Scientist: The target is a CGGC domain-containing protein: MKKIAILACKMIREQNLCPADAKCLVALSRKEGEFERYKNDDVSILGIMDCGGCEGNKTRAICSLLLFKTQLVALKENIDVLHIGTCMMKFCPRKDDIIAAVKEKAGIEIIEGTHKYAPPTIFGN

The starting nanobody, numbered sequentially along its chain, is: QVQLVESGGGLVQAGGSLRLSCAASGFTVYDKYSAWYRQAPGKEREWVAAIGIYGLYTKYADSVKGRFTISRDNAKNTVYLQMNSLKPEDTAVYYCYVVYDEYYWGQGTQVTVSA

Here is the predicted structure of the unmutated complex.
């Protein structure tokens, strides 16, 4: 059983460009995109956290990770893999700084990406 | 094709004002997230202000709140950053940023605030 979490872009979530984190959850359910690696495994998602917002960049992302890890310890849980959401990989201009900072503090495997679905446009032309 | 063209940068004395413009072509900005970022020499690029889809919110970095105003003119397909009470620490290259099918940057416009 692989236990995973996702780090998502707060801006994309706040703008409802990915309502209910549905693209990540659907891709996980179908084992598509970066989740194809789990096609022969059981996988459980323990949370979808966010980067804390654009004004905070890497500092807020580290805080979000540490708060999430603290909650998992309290629940007697852990994660094996943290996926960086495709929203963050595609739309965060600070992604390299945030990923590097999170890797340093995570102590677990980091996978860059989740789904490979269409961009987060609600009413795009 | 998608383009963002920035203008309005320049040299200004502390306490002065500038208005930056980001004219978009190839898509409409009204239903897109738009933001301004800035980068000073030797510093990381930092988020400054944003205007959400349909203008449903605006948000500002603490360092500029009360001094800067982001707005949009949908008829001109242009995003603005009105910068008032400028300080030397506002000196940076300012970049327009828009989310459409991926993210797009403008070329950057230099703002220099002298003491």
């Amino acid at each position: 059983m692989k236990k995973i979490a996702i780090l998502a872009c707060k801006m994309i979530r706040e703008q409802n460009l990915c309502p209910a984190d549905a693209k990540c959850l659907v891709a996980l359910s179908r084992k598509e995109g970066e989740f194809e690696r789990y096609k022969n495994d059981d996988v459980s998602i323990l949370g979808i956290m966010d980067c804390g917002g654009c004004e905070g960049n890497k500092t807020r992302a580290i805080c979000s990770l540490l708060l999430f890890k603290t909650q998992l310890v309290a629940l007697k849980e852990n994660i094996d893999v943290l996926h960086i959401g495709t929203c963050m990989m595609k739309f965060c201009p600070r992604k390299d700084d945030i990923i590097a900072a999170v890797k340093e503090k995570a102590g677990i495997e980091i996978i860059e990406g989740t789904h490979k679905y269409a961009p987060p446009t609600i009413f795009g032309n | 094709q998608v383009q963002l063209v920035e203008s309005g940068g320049g040299l200004v004395q502390a306490g002065g004002s500038l208005r930056l413009s980001c004219a978009a072509s190839g898509f409409t900005v009204y239903d897109k997230y738009s933001a301004w970022y800035r980068q000073a020499p030797g510093k990381e690029r930092e988020w400054v202000a944003a205007i959400g889809i349909y203008g449903l919110y605006t948000k500002y970095a603490d360092s500029v709140k009360g001094r800067f105003t982001i707005s949009r003119d949908n008829a001109k397909n242009t995003v603005y950053l009105q910068m008032n009470s400028l300080k030397p620490e506002d000196t940076a290259v300012y970049y327009c940023y828009v989310v459409y099918d991926e993210y797009y940057w403008g070329q950057g416009t230099q703002v220099t605030v002298s003491a």

Every structure and effect on binding discussed here is computed rather than measured.

What does Y33V+K59R do to the binder?

Colleague: Predicted affinity decreases. In the starting design, which remains the baseline, CDR1's Tyr33 rests against target Met11 and Gln15, while CDR2's Lys59 forms salt bridges with target Glu14 and Glu55. The candidate cannot be placed reliably. Arginine keeps the charge, so valine's shorter reach is a plausible cause, but neither swap is isolated.

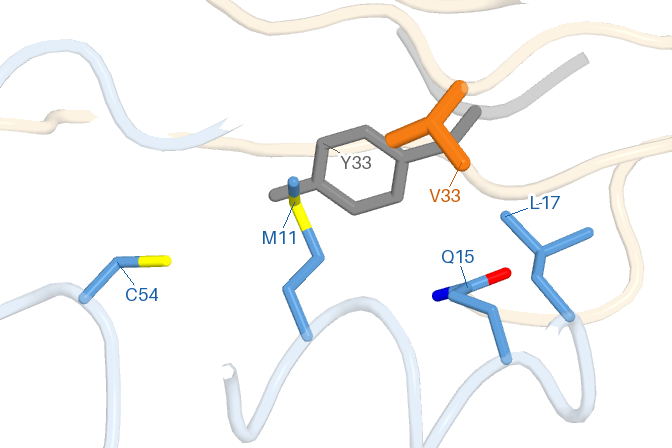
Y33V near target Met11, Gln15, Leu17 and Cys54, with the old side chain gray, the new one orange and target residues blue. These views use one predicted model apiece and draw its polar contacts as dashes; a bond that most other predictions lack is treated as absent in the text.

Scientist: What about D31P in CDR1?

Colleague: Predicted affinity is essentially unchanged, so the baseline stays. Asp31 only grazes target Phe123 and Gly124, and proline makes no lasting contact, suggesting little depends on this side chain.

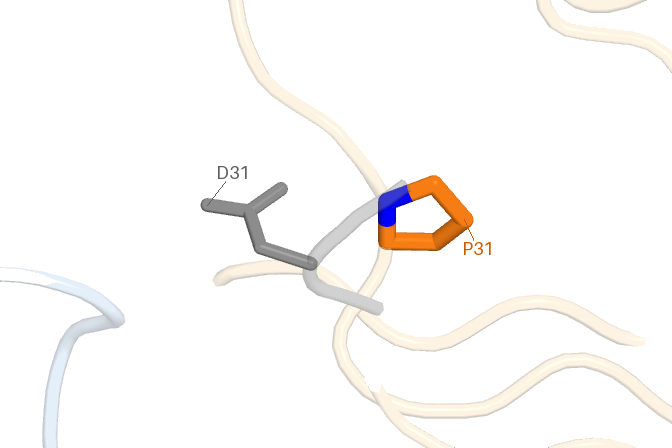
D31P, with no target residue close enough to draw.

Scientist: And D101G in CDR3?

Colleague: It decreases predicted affinity. Asp101 just brushes target Lys90, Phe91 and Pro119, yet the candidate has no dependable binding arrangement. Those contacts explain little; glycine may make the loop too flexible.

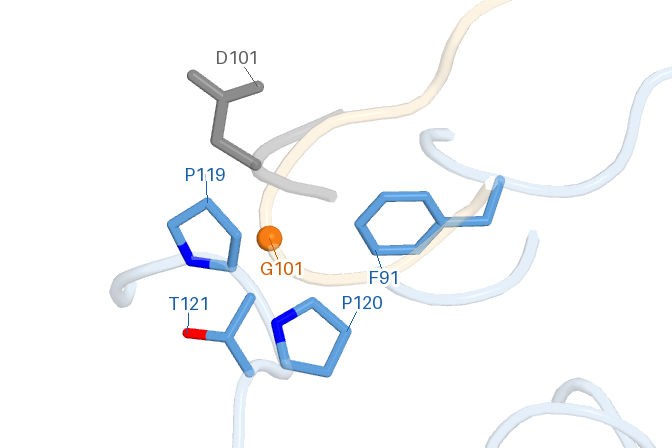
D101G beside target Phe91, Pro119, Pro120 and Thr121.

Scientist: How does the neighbouring Y100D fare?

Colleague: Predicted affinity decreases. Tyr100 has only marginal contact with target Pro119, but with aspartate the binder's placement is uncertain. Perhaps the ring supports the shape of CDR3.

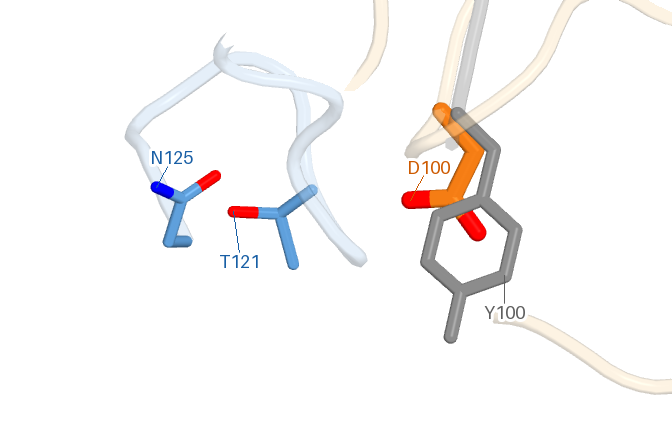
Y100D near target Thr121 and Asn125.

Scientist: What happens with K32D+K59P?

Colleague: There is a large decrease in predicted affinity, and no convincing complex. Lys32 in CDR1 scarcely reaches target Gly124, whereas Lys59 pairs with target Glu14 and Glu55. Proline removes that charge and could distort the backbone, though K32D may contribute too.

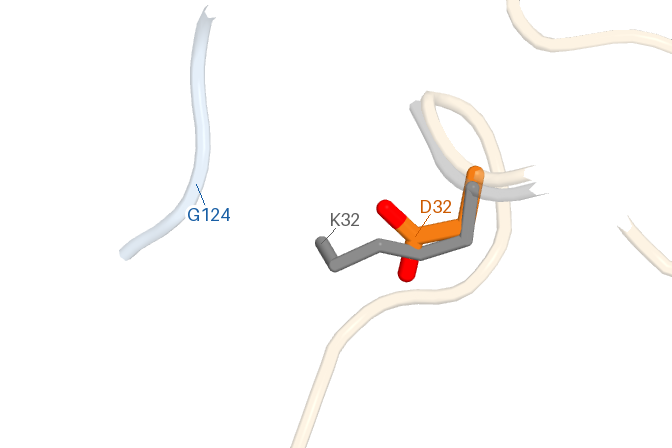
K32D near target Gly124.

Scientist: And L56N in CDR2?

Colleague: Predicted affinity increases, making this the baseline. Neither leucine nor asparagine holds a steady target contact here. However, binder Tyr57 gains a hydrogen bond to target Glu14 while losing its packing against Gln15, so the benefit may be indirect.

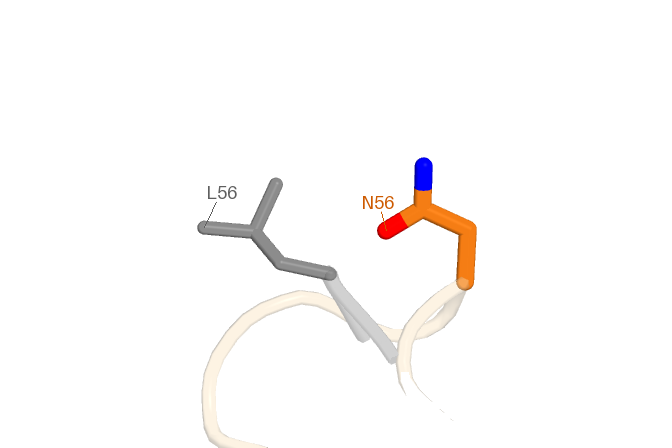
L56N, with no target residue within drawing range.

Scientist: What does Y57L+Y97W do?

Colleague: Predicted affinity decreases sharply, with no reliable placement. Binder Tyr57 hydrogen-bonds to target Glu14, while CDR3's Tyr97 bonds to the backbone of target Phe91 and lies against Pro93. Both swaps remove a hydroxyl, and tryptophan adds bulk, so either could be responsible.

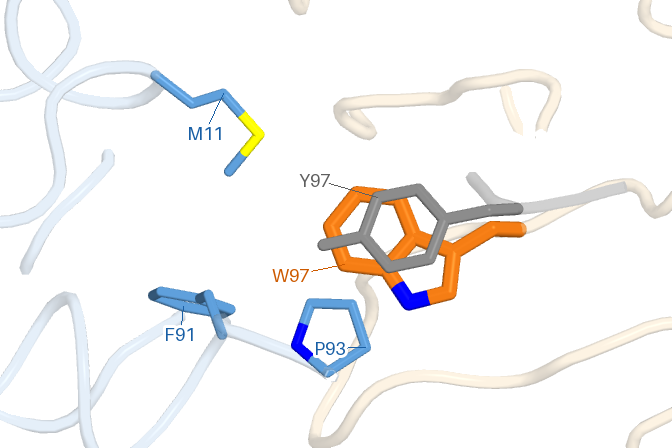
Y97W among target Met11, Phe91 and Pro93.

Scientist: How about K59Y+E102F?

Colleague: The pair greatly decreases predicted affinity. In the baseline, Lys59 forms a salt bridge with target Glu14, and CDR3's Glu102 skims target Lys90 and Phe91. The candidate's position is unresolved, but both swaps put a neutral ring where a complementary charge sits, which may be the cost.

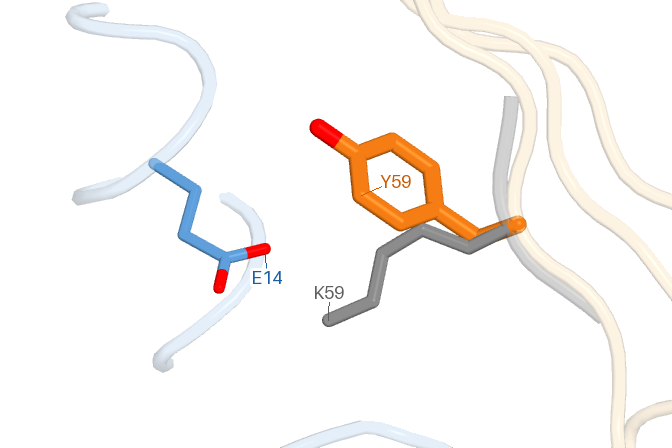
K59Y beside target Glu14.

Scientist: And E102D+Y103L?

Colleague: Predicted affinity increases, and both CDR3 swaps join the baseline. Unlike the glutamate, Asp102 sits against target Lys90 and forms a salt bridge with it. Leu103 keeps the tyrosine's contact with target Phe91 but gives up Lys90. Binder Ile53 also gains packing against target Gln15 and Leu17. The smaller leucine may leave room for the charge pair, though the credit cannot be divided.

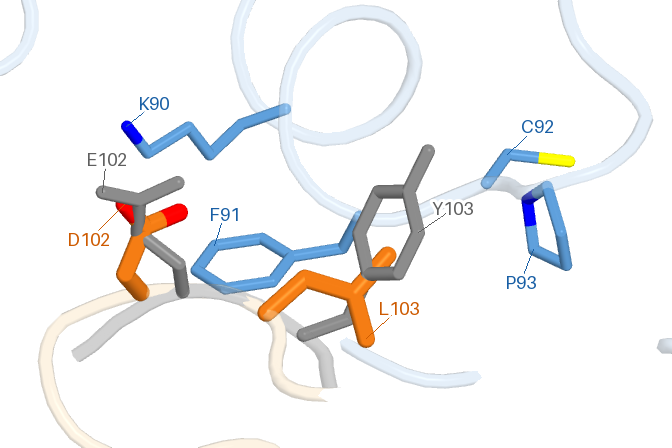
E102D+Y103L near target Lys90, Phe91, Cys92 and Pro93.

Scientist: What comes of G55D in CDR2?

Colleague: A decrease in predicted affinity. Neither residue steadily touches the target. Elsewhere, binder Tyr57 gains packing with target Gln15 and binder Lys59 a salt bridge to target Glu55, while binder Asp62 loses both a backbone hydrogen bond and a like-charge encounter with Glu55. These mixed changes offer no clear explanation.

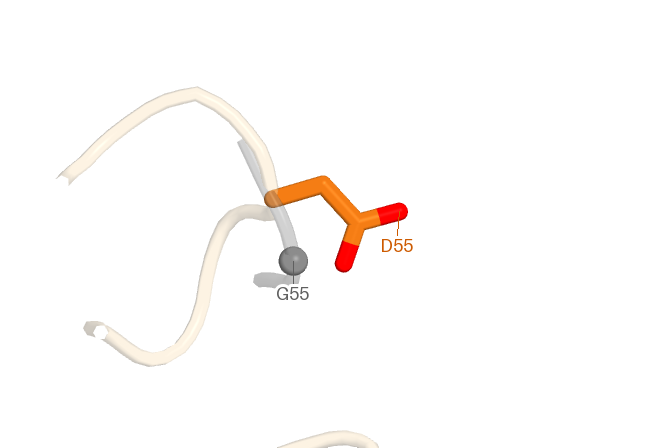
G55D, with no target residue near enough to show.

Scientist: What about V99T+Y100S in CDR3?

Colleague: Predicted affinity decreases steeply, and no trustworthy complex emerges. Val99 nestles against target Phe91, while Tyr100 only grazes target Gly124. Threonine brings a hydroxyl to a hydrophobic contact, and serine removes a ring that may support the loop. Either could matter.

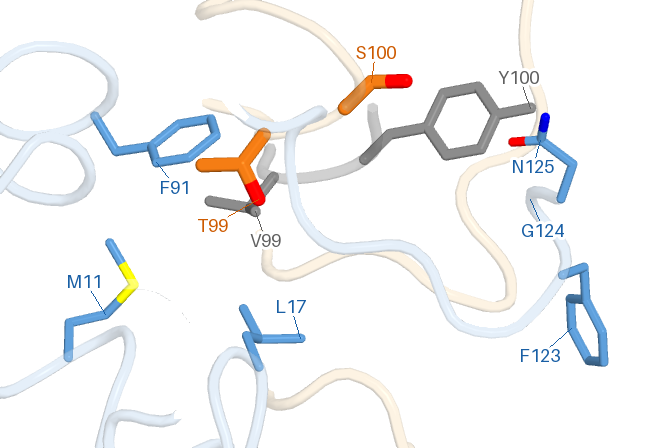
V99T+Y100S with target Met11, Leu17, Phe91 and Phe123 to Asn125.

Scientist: And Y97N?

Colleague: This swap alone causes a large decrease in predicted affinity. Tyr97 lies against target Met11 and Pro93 and hydrogen-bonds to the Phe91 backbone. Asparagine manages only a light touch on Pro93, and binder Leu103's new packing there does not compensate. Polarity without the ring's reach and surface seems insufficient.

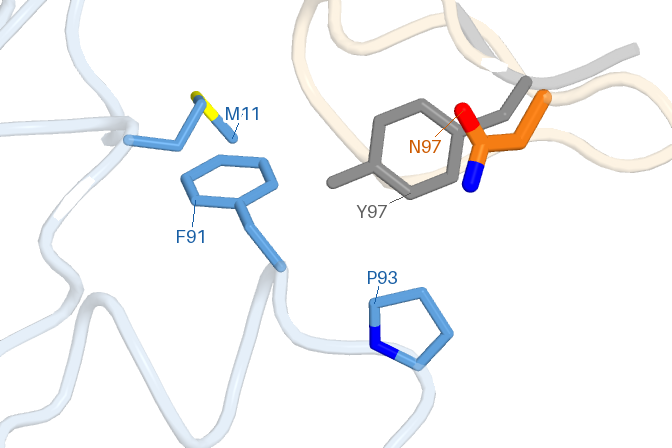
Y97N among target Met11, Phe91 and Pro93.

Scientist: How does G52S in CDR2 do?

Colleague: Predicted affinity decreases. Both residues just brush target Gln15, but other contacts shift. Binder Tyr57 moves its hydrogen bond from target Glu14 to Gln15, and binder Lys59 gains a salt bridge to target Glu55. Binder Glu44 loses its salt bridge to target Arg94, and binder Asp62 its backbone bond to Glu55. Even a small side chain here may nudge the whole fit.

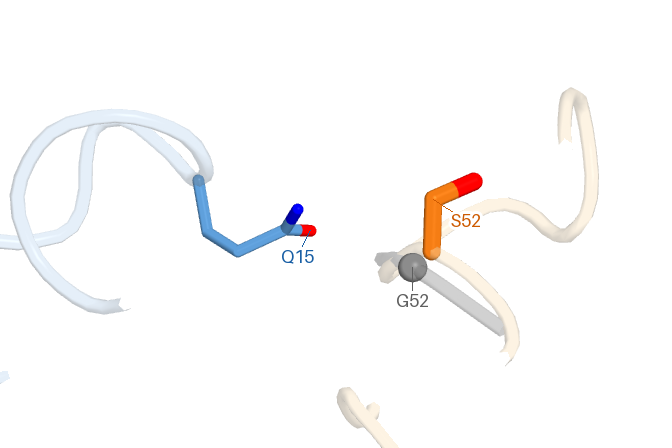
G52S beside target Gln15.

Scientist: What does K32S+I53K give?

Colleague: An increase in predicted affinity, so both carry forward. Position 32 has no stable target contact before or after. In CDR2, Lys53 retains isoleucine's backbone hydrogen bond and packing with target Gln15 but loses Leu17. Binder Asn56 and Tyr57 both gain hydrogen bonds to Gln15. That richer polar network may explain the gain, whichever swap produces it.

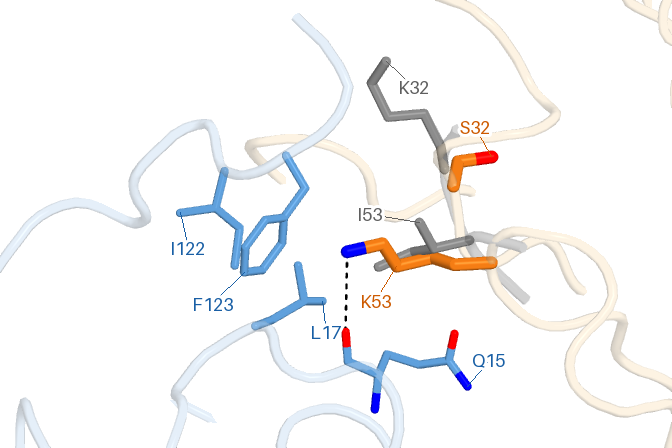
K32S+I53K near target Gln15, Leu17, Ile122 and Phe123.

Scientist: And D102K?

Colleague: It decreases predicted affinity. Asp102's salt bridge to target Lys90 disappears, and Lys102 merely skims target Phe91. Binder Lys53 also loses its packing against target Gln15. The reversal puts a positive charge near another, supporting the idea that this position favors an acid.

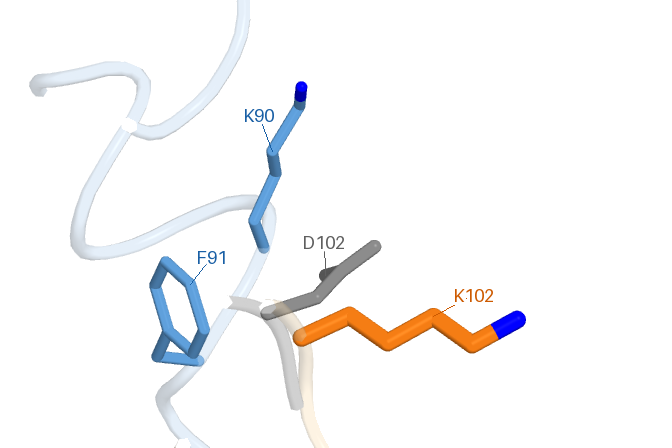
D102K beside target Lys90 and Phe91.

Scientist: What about Y33L+Y100L?

Colleague: Predicted affinity decreases greatly, and the binder's placement becomes uncertain. Tyr33 rests against target Met11 and Gln15, while Tyr100 hardly reaches target Leu17. Leucine is hydrophobic but lacks tyrosine's flat ring and hydroxyl, which may matter at either site.

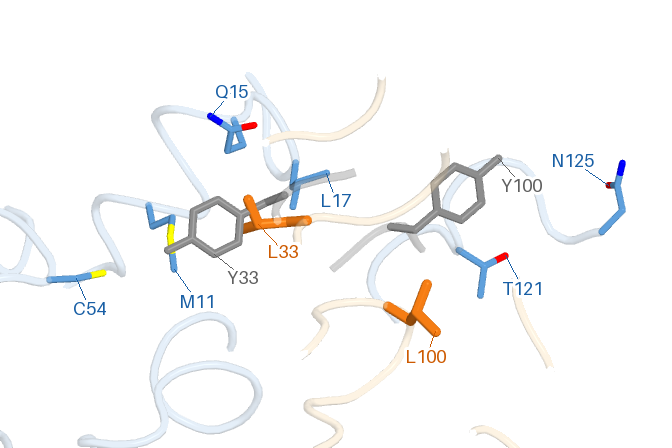
Y33L+Y100L with target Met11, Gln15, Leu17, Cys54, Thr121 and Asn125.

Scientist: Which design is best overall?

Colleague: The one carrying K32S+I53K+L56N+E102D+Y103L. Its predicted affinity is far above the start's, and its interface is modelled with moderate confidence: QVQLVESGGGLVQAGGSLRLSCAASGFTVYDSYSAWYRQAPGKEREWVAAIGKYGNYTKYADSVKGRFTISRDNAKNTVYLQMNSLKPEDTAVYYCYVVYDDLYWGQGTQVTVSA

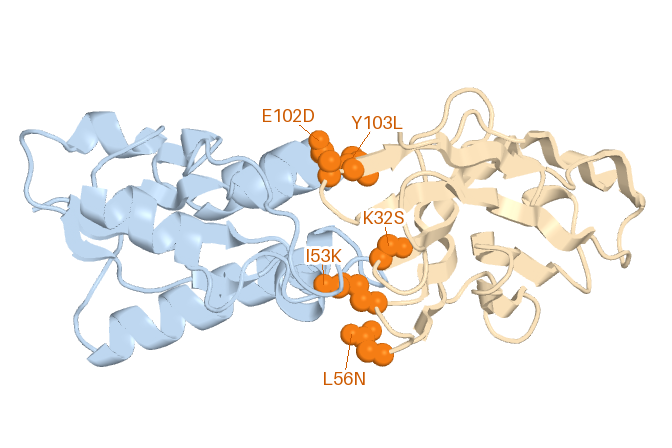
The whole final complex, with the target pale blue, the binder pale orange and side chains differing from the start as orange spheres.

Scientist: So what does this target want from a binder?

Colleague: Around target Met11, Phe91 and Pro93, the predictions favor aromatic and hydrophobic side chains. Binder Tyr97, offering both a ring and a hydroxyl, has the clearest support, and Tyr33, Val99 and Leu103 accompany it. Framework Tyr37 and Trp105 also meet target Pro93, and framework Trp47 covers target Cys54 and Glu55, but these three are untested.

The predictions also favor complementary charges, with binder Lys59 facing target Glu14 and Glu55, and binder Asp102 facing target Lys90. Target Gln15 takes hydrogen bonds from binder Asn56 and Tyr57, plus a backbone bond with binder Lys53.

They disfavor a short polar residue at binder position 97, a positive charge at 102, serine or aspartate in place of Gly52 and Gly55 respectively, and glycine at 101. Every candidate replacing Tyr100 fares worse despite its sparse contacts. The same goes for those replacing Tyr33, Tyr57, Lys59 or Val99, though that evidence comes only from paired swaps.